# Nanobody mutations at the surface of DinB

The target is the damage-inducible protein DinB from Bacteroidota, possibly a single domain of it. The site is a largely helical surface with adjoining loops, mixing nonpolar, polar and charged side chains.

Target sequence: MNKDYFLALADYNLWVSRIAASWLNELTDDQWNQVIPSSFDSVKQTTLHLVSAEKIWLDYWQLVPDPVFLITQFDGTKEDLIQIWLQTSVALKLFIESYPPEAYPQSVCFTWRGVNWQMAFWQTFAHFINHATYHRGQLVTLLRQVGFTKLSSTDLATYFRVHPSVETLLFPDL

Starting nanobody: QVQLVETGGGLVQPGGSLRLSCTASGFTVRDNAMTWYRQAPGKQRELVAVIFAIGDGTNYTDSVRGRFTISRDNTKNMVYLQMNSLKPEDTAVYYCNVLGSISWGQGTQVTVSS

Computed backbone of the complex, before any changes:
């Protein structure tokens, strides 16, 4: 499995987290907390789920014993949550940079609803990227519904267009 | 309950070295990804080095790679940052933390000036 694929998606995740953070920094407290029926009832709760999921996958990959889902213990501010999000996305990129490709087909153990599971690392990474995209789409919708309109593209294709890949992916050297 | 005490900062000339120490209490350094951050005046706190829970793997942001080394002593519950070839751009307050915590120490000032 090509490490450059995983590196590109980790960098995309950081790039898009920075974009979303810039939107959230501009929200009023009312917009942040407004209750809207969805998978999670507000911009706040949707963001908290995104950050919690990202953090716990990084913990599982690192073999942190008994990792804690951040949402169950978080009592900080919006600004605290945004900082954790950006710090986690940087740490996740640094982890992928150091994670050997030989480990990609090997098992990652995790707990879901009190049951232990295992999957190949590449499957858990694919799930993380897909899950983050899924809930980020919900986040964008909620932001529009609370009246925030200063949104920019989070498309992966936009990322690749403005961040040309290394020479072997999009523009190979001869 | 989570407490972090950073020490080892000081005034140093460009090209010099410092070793920062972080004493952690309320959690186990061995079991967590530990990070060093820095905050320059008027800037946001930025991650510079990480030591991962698994296998003591380490990584660095590009601005410090090859110059800084993060390590830990699990028996003392401590984390270190060895800083070599220091540059004026490294001037900042340095903090350690565990990823996901909102509990910060006071930090330790590093000043690099000729």
């Amino acid at each position: 499995m090509n490490k450059d694929y995983f590196l590109a998606l980790a960098d995309y995740n950081l790039w898009v987290s920075r974009i979303a953070a810039s939107w959230l920094n501009e929200l009023t407290d009312d917009q942040w907390n407004q209750v809207i029926p969805s998978s999670f009832d507000s911009v706040k709760q949707t963001t908290l789920h995104l950050v919690s999921a990202e953090k716990i996958w990084l913990d599982y990959w690192q073999l942190v014993p008994d990792p804690v889902f951040l949402i169950t213990q978080f009592d900080g501010t919006k600004e605290d949550l945004i900082q954790i999000w950006l710090q986690t996305s940087v740490a996740l990129k640094l982890f992928i940079e150091s994670y050997p490709p030989e480990a990609y087909p090997q098992s990652v153990c995790f707990t879901w609803r009190g049951v232990n599971w295992q999957m190949a690392f590449w499957q858990t990474f694919a799930h993380f990227i897909n899950h983050a995209t899924y809930h980020r789409g919900q986040l964008v919708t909620l932001l529009r519904q609370v009246g925030f309109t200063k949104l920019s593209s989070t498309d992966l294709a936009t990322y690749f267009r403005v961040h040309p890949s290394v020479e072997t992916l999009l523009f190979p050297d001869l | 309950q989570v407490q972090l005490v950073e020490t080892g900062g000081g005034l140093v000339q460009p090209g010099g070295s410092l070793r920062l120490s972080c004493t952690a209490s309320g959690f186990t350094v061995r079991d967590n990804a530990m990070t060093w951050y820095r905050q320059a005046p008027g800037k946001q706190r930025e991650l510079v080095a990480v030591i991962f829970a698994i296998g003591d793997g380490t990584n660095y942001t590009d601005s410090v790679r090859g110059r800084f080394t993060i390590s830990r002593d699990n028996t003392k519950n401590m984390v270190y940052l060895q800083m070599n070839s220091l540059k004026p751009e490294d001037t900042a307050v340095y903090y350690c933390n565990v990823l996901g915590s909102i509990s910060w120490g006071q930090g330790t000032q590093v000043t690099v000036s000729s």

All structures and binding effects here are computed, not measured. Numbering runs sequentially along each chain, without an antibody scheme, and every mutation is in the binder.

## 1. N32→R and A53→V

N32 in CDR1 has no steady target contact, while A53 in CDR2 hydrogen-bonds through its backbone to target Q62. Versus the starting design, this variant is predicted to be a far stronger binder.

V53 keeps that bond and rests against target L63 and V64, while R32 only grazes target V64 and P65. Binder Y37 gains a hydrogen bond to target Q87, and binder L99 loses contact with target T88. Added nonpolar contact may explain the gain, though neither mutation is tested alone. Both carry forward into the running best.

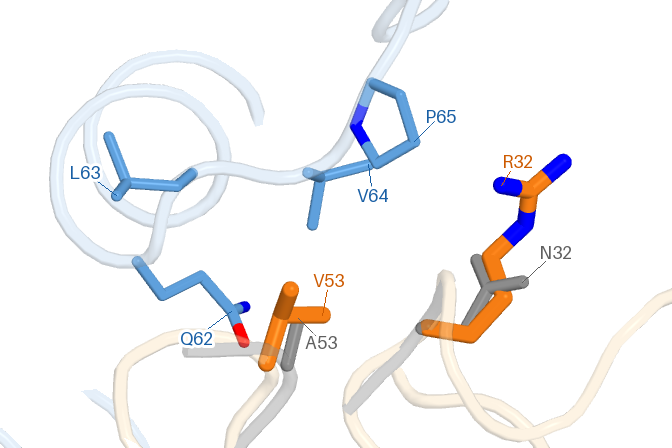
N32→R and A53→V beside target Q62, L63, V64 and P65, with old side chains gray, new ones orange and target residues blue. The close-ups each come from a single predicted structure, whose polar contacts are dashed; a bond that most other predictions lack is treated as absent in the text.

## 2. D31→N and L99→F

D31 in CDR1 lies against target P65. L99 in CDR3 touches target K55 and A91, with a backbone hydrogen bond to K55. Predicted binding is far looser than for the running best.

The variant has no reliable placement. A rigid ring may crowd position 99, or the charge at 31 may matter.

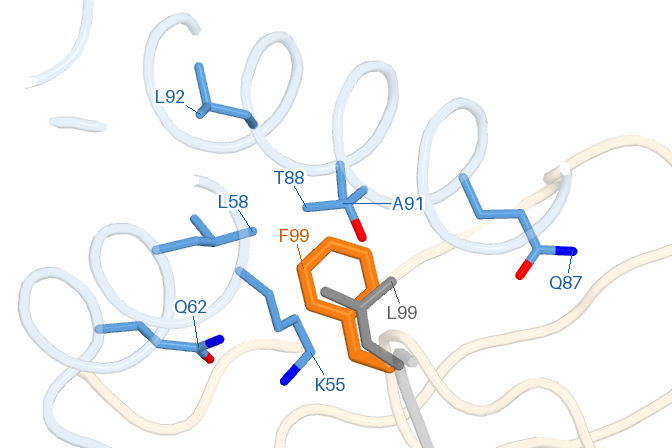
L99→F, overlaid on the earlier pose, near target K55, L58 and A91.

## 3. I54→L

I54 in CDR2 shares a backbone-to-backbone hydrogen bond with target Q62 and contacts target Q62, L63 and F95. The prediction reads as a gain in affinity.

L54 keeps all of this and also reaches target Y99. Branching farther from the backbone probably fits this aromatic patch better. L54 joins the running best.

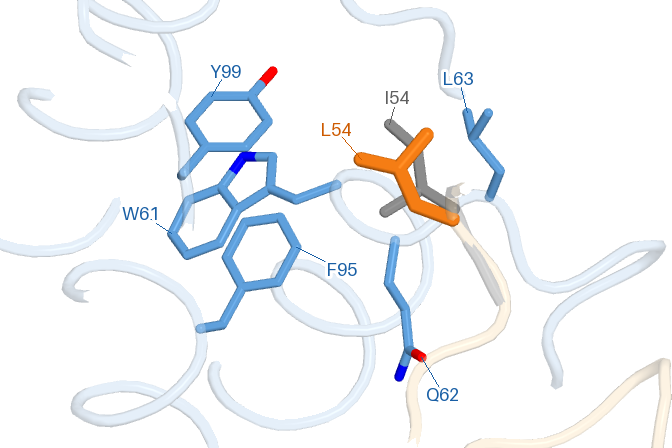
I54→L among target Q62, L63, F95 and Y99.

## 4. N59→H and G100→N

N59 in CDR2 sits against target L94, hydrogen-bonding to its backbone and to target E97. G100 in CDR3 brushes target K55, L70 and I84. Modelling suggests that the pair greatly hinders recognition.

No convincing complex emerges. Histidine may not reproduce the amide's hydrogen-bond geometry, but either mutation could be responsible.

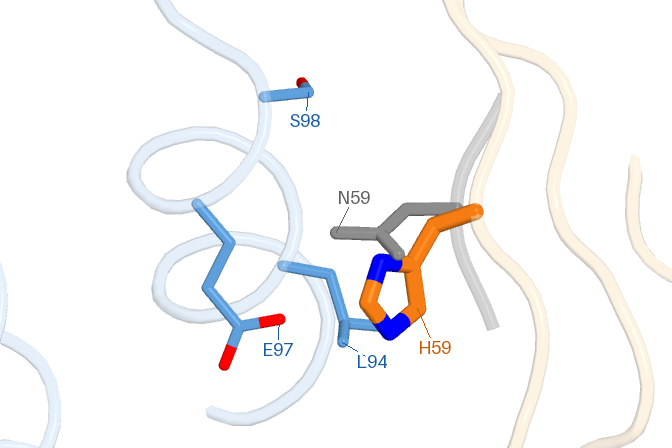
N59→H beside target L94, E97 and S98.

## 5. D31→W

Binder D31 rests on target P65. In simulations of the complex, this variant binds far less favorably than the running best.

The nanobody adopts a different pose, with W31 against target L70, Q73, F74, D80 and I84 and hydrogen-bonded to target D75. The indole may favor that patch at the expense of the original interface. One well-connected residue does not guarantee a better complex.

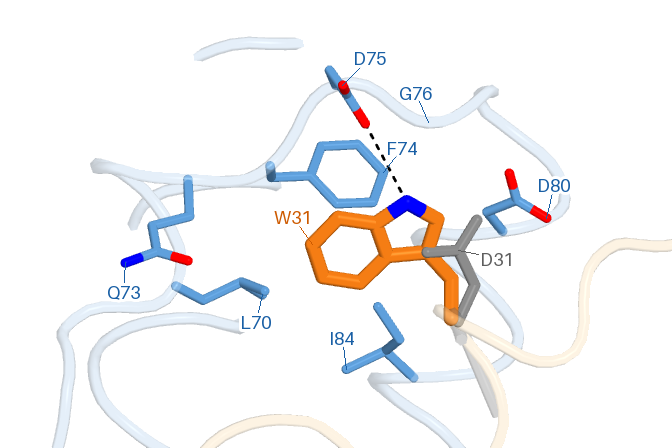
D31→W near target L70, F74, D75 and I84, with the old binder overlaid on the new pose.

## 6. V53→I

Binder V53 touches target L63 and V64, and its backbone bonds to target Q62. After the mutation, the binder is expected to hold on much more loosely than the running best.

I53 retains only the V64 contact. Neighboring L54 loses its backbone bond and packing with target Q62, and binder Y37 loses its bond to target Q87, although binder L99 regains target T88. The extra carbon seemingly pushes CDR2 off the target backbone.

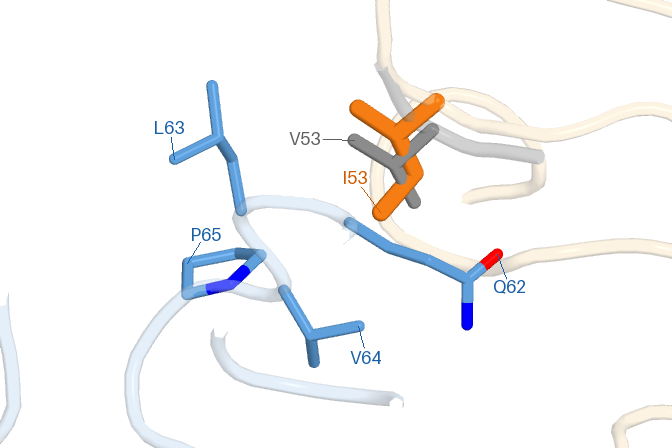
V53→I beside target Q62, L63, V64 and P65.

## 7. F52→H and L54→T

F52 in CDR2 covers target Q62, L94 and F95, while binder L54 meets target Q62, L63, F95 and Y99. Versus the running best, this variant is predicted to be much weaker.

Its position on the target is uncertain. Both replacements are more polar, which plausibly weakens a shared hydrophobic cluster.

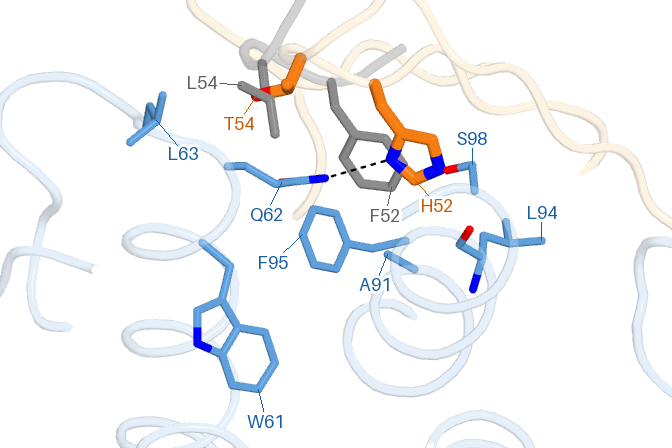
F52→H and L54→T near target Q62, L63, L94 and F95.

## 8. D31→Q and G100→N

Binder D31 contacts target P65, and binder G100 skims target K55, L70 and I84. The computed outcome is looser binding than the running best.

Q31 still touches P65, while N100 presses against target K55 and I84 and hydrogen-bonds to target T88. However, binder L99 loses its hold on K55, and binder Y37 its bond to target Q87. Filling the space at 100 may displace more useful contacts, though Q31 could contribute.

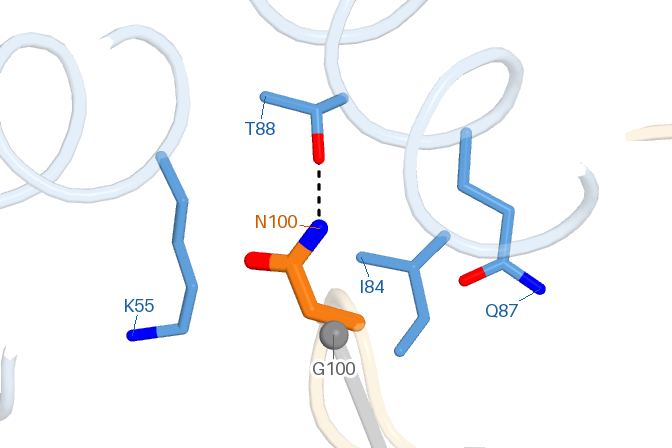
G100→N among target K55, I84, Q87 and T88.

## 9. G100→R

Binder G100 lies just within reach of target K55, L70 and I84. The prediction points to a large loss in affinity.

No dependable pose is found. Arginine probably needs more room than is available, and would bring positive charge near target K55.

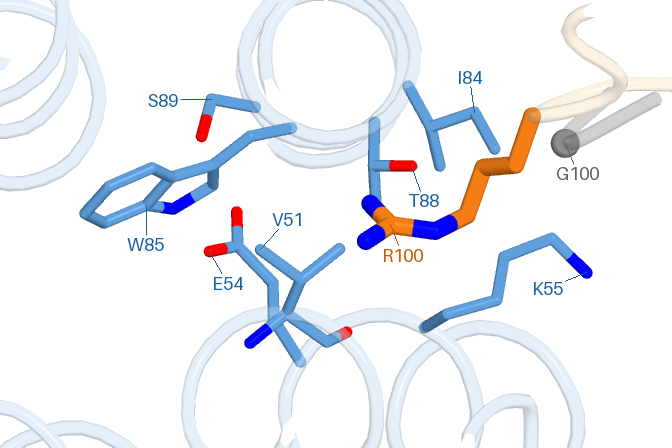
G100→R, overlaid on the earlier pose, near target E54, K55, I84 and W85.

## 10. F52→W and N59→Y

Binder F52 lies over target Q62, L94 and F95, and binder N59 bonds to target L94 and E97. Our model suggests that these mutations severely impair recognition.

The binder cannot be placed with confidence. Enlarging two side chains that both meet target L94 may overcrowd that helix face.

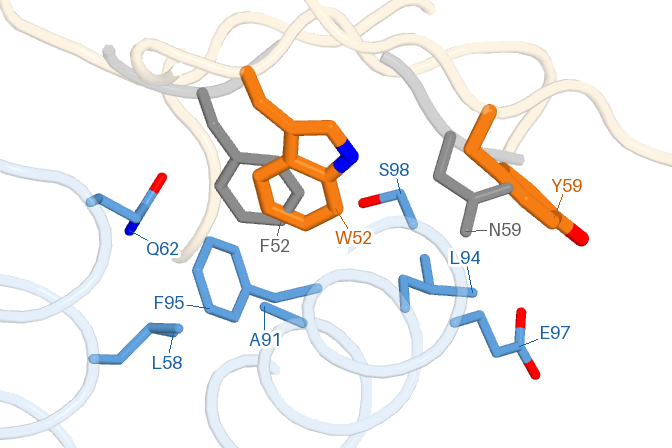
F52→W and N59→Y around target Q62, L94, F95 and E97.

## 11. N59→D

Binder N59 hydrogen-bonds to target E97 and the backbone of target L94. In the simulated complex, this variant binds much less favorably than the running best.

D59 still touches L94 but loses those bonds and puts a negative charge beside E97. Binder Y37 loses its bond to target Q87, and binder L99 its contacts with target K55. Aspartate matches asparagine in size, so the likely causes are repulsion and the missing hydrogen-bond donor.

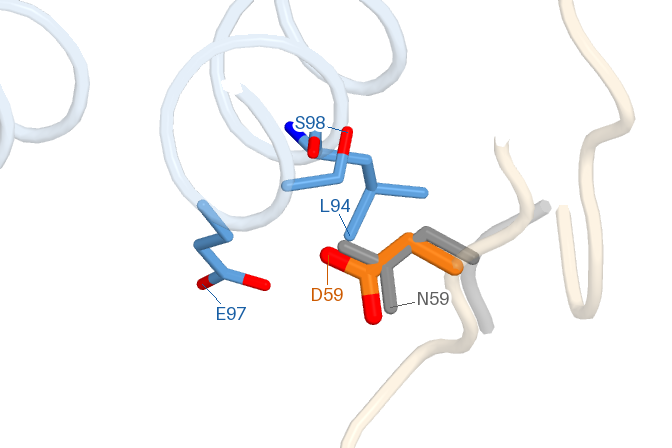
N59→D beside target L94, E97 and S98.

## 12. D31→F and A33→G

In CDR1, D31 meets target P65 and A33 grazes target Q62. After these mutations, the predicted grip is far looser than that of the running best.

No trustworthy pose is available to explain this. An aromatic residue at 31 may be disruptive, as tryptophan appears to be, or glycine may loosen the loop.

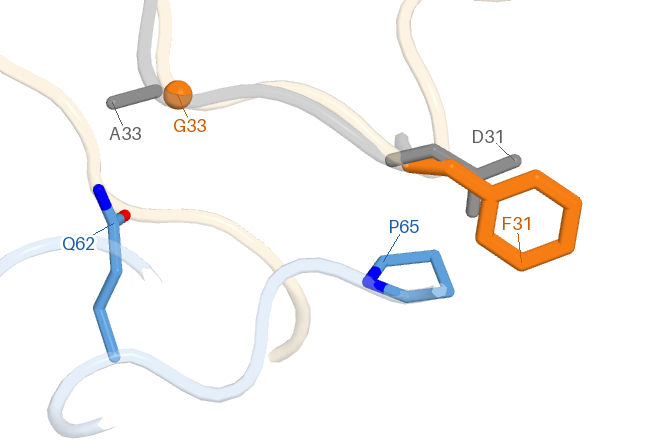
D31→F and A33→G, overlaid on the earlier pose, near target Q62 and P65.

## 13. V50→W and L54→I

V50 in CDR2 touches target L94, while binder L54 spans target Q62, L63, F95 and Y99. Against the running best, this variant is predicted to bind far more weakly.

Its binding geometry is unresolved. Isoleucine at 54 supports a pose in earlier designs, so crowding by W50 is the likelier cause, although it is not isolated.

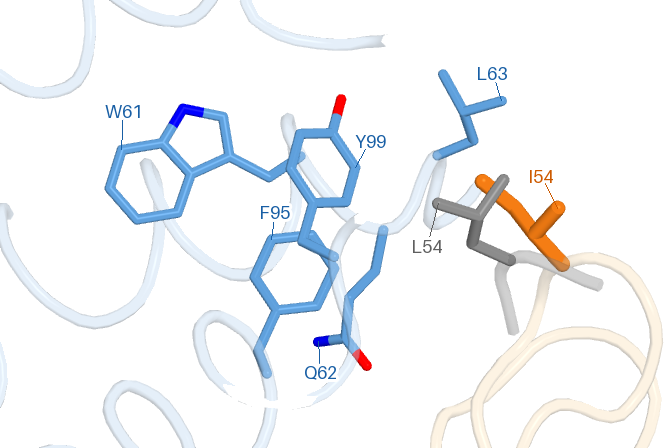
L54→I among target Q62, L63, F95 and Y99.

## 14. A33→G

Binder A33 makes only glancing contact with target Q62. Predicted binding is about on par with the running best, which keeps alanine.

G33 lightly touches target Q62 and V64, and binder Y37 loses its bond to target Q87. Neither the methyl group nor that bond seems essential. This points to F31, alone or combined with G33, as the problem in variant 12.

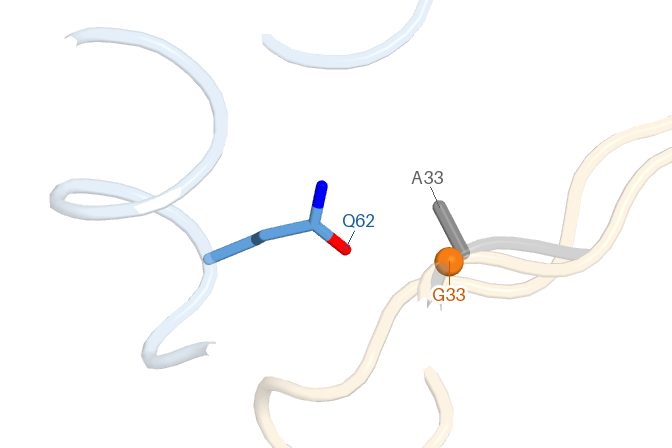
A33→G beside target Q62.

## 15. F52→Y and L99→R

Binder F52 contacts target Q62, L94 and F95. Binder L99 touches target K55, Q87 and A91 and bonds to K55 through its backbone. The calculation indicates a steep drop in predicted affinity.

No clear arrangement emerges. Tyrosine may bury a hydroxyl in a nonpolar patch, and arginine may repel target K55, but their effects cannot be separated.

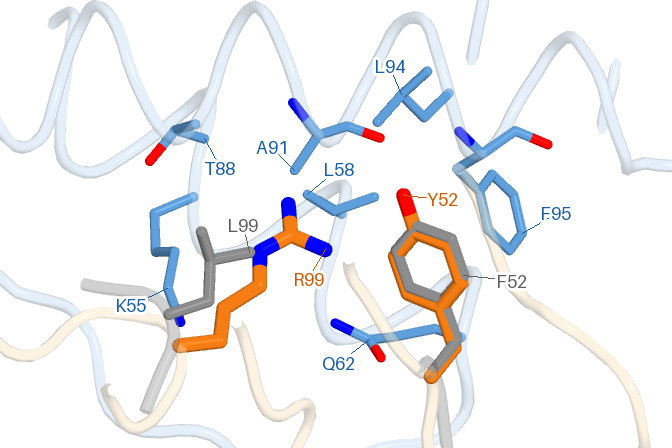
F52→Y and L99→R, overlaid on the earlier pose, near target K55, Q62, A91 and F95.

## 16. L99→W

Binder L99 nestles among target K55, Q87 and A91. Modelling suggests that tryptophan here strongly hinders recognition.

The complex has no well-defined pose. Every replacement tried at 99 is larger than leucine and accompanies a large predicted loss, consistent with limited room between the helices.

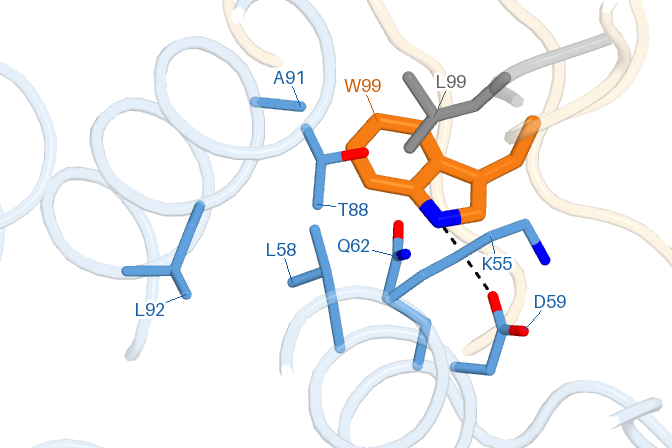
L99→W, overlaid on the earlier pose, near target K55, L58, T88 and A91.

## The final design and what DinB favors

The overall best is variant 3, carrying N32→R, A53→V and I54→L. It is predicted to bind far better than the start, through a confidently modelled interface.

Final sequence: QVQLVETGGGLVQPGGSLRLSCTASGFTVRDRAMTWYRQAPGKQRELVAVIFVLGDGTNYTDSVRGRFTISRDNTKNMVYLQMNSLKPEDTAVYYCNVLGSISWGQGTQVTVSS

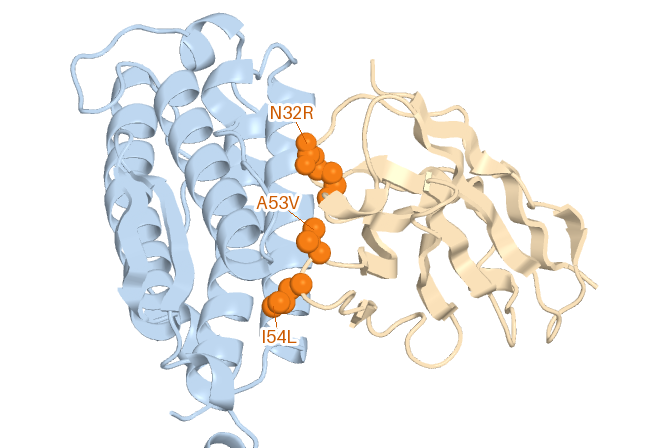
The final complex, with the target pale blue, the binder pale orange and the mutated side chains R32, V53 and L54 as orange spheres.

The predictions favor a closely fitted, largely nonpolar CDR2. Binder V50 and F52 cover target L94, while binder V53 and L54 flank target L63 and hydrogen-bond through their backbones to target Q62. Shape matters, with valine preferred to isoleucine at 53 and leucine to isoleucine at 54. Position 59 favors a small, neutral hydrogen-bond donor facing target E97.

In CDR3, the predictions favor leucine at 99 and glycine at 100, near target K55. Other contacts remain untested by mutation: binder I102 meets target D80 and I84, framework Y37 and L47 meet target Q87 and V90 respectively, and framework R65 forms a salt bridge with target E97.

Single mutations argue against tryptophan at binder positions 31 and 99, arginine at 100 and negative charge at 59. Paired mutations warn, less conclusively, against added bulk at 50, 52 and 59 and added polarity at 52 and 54.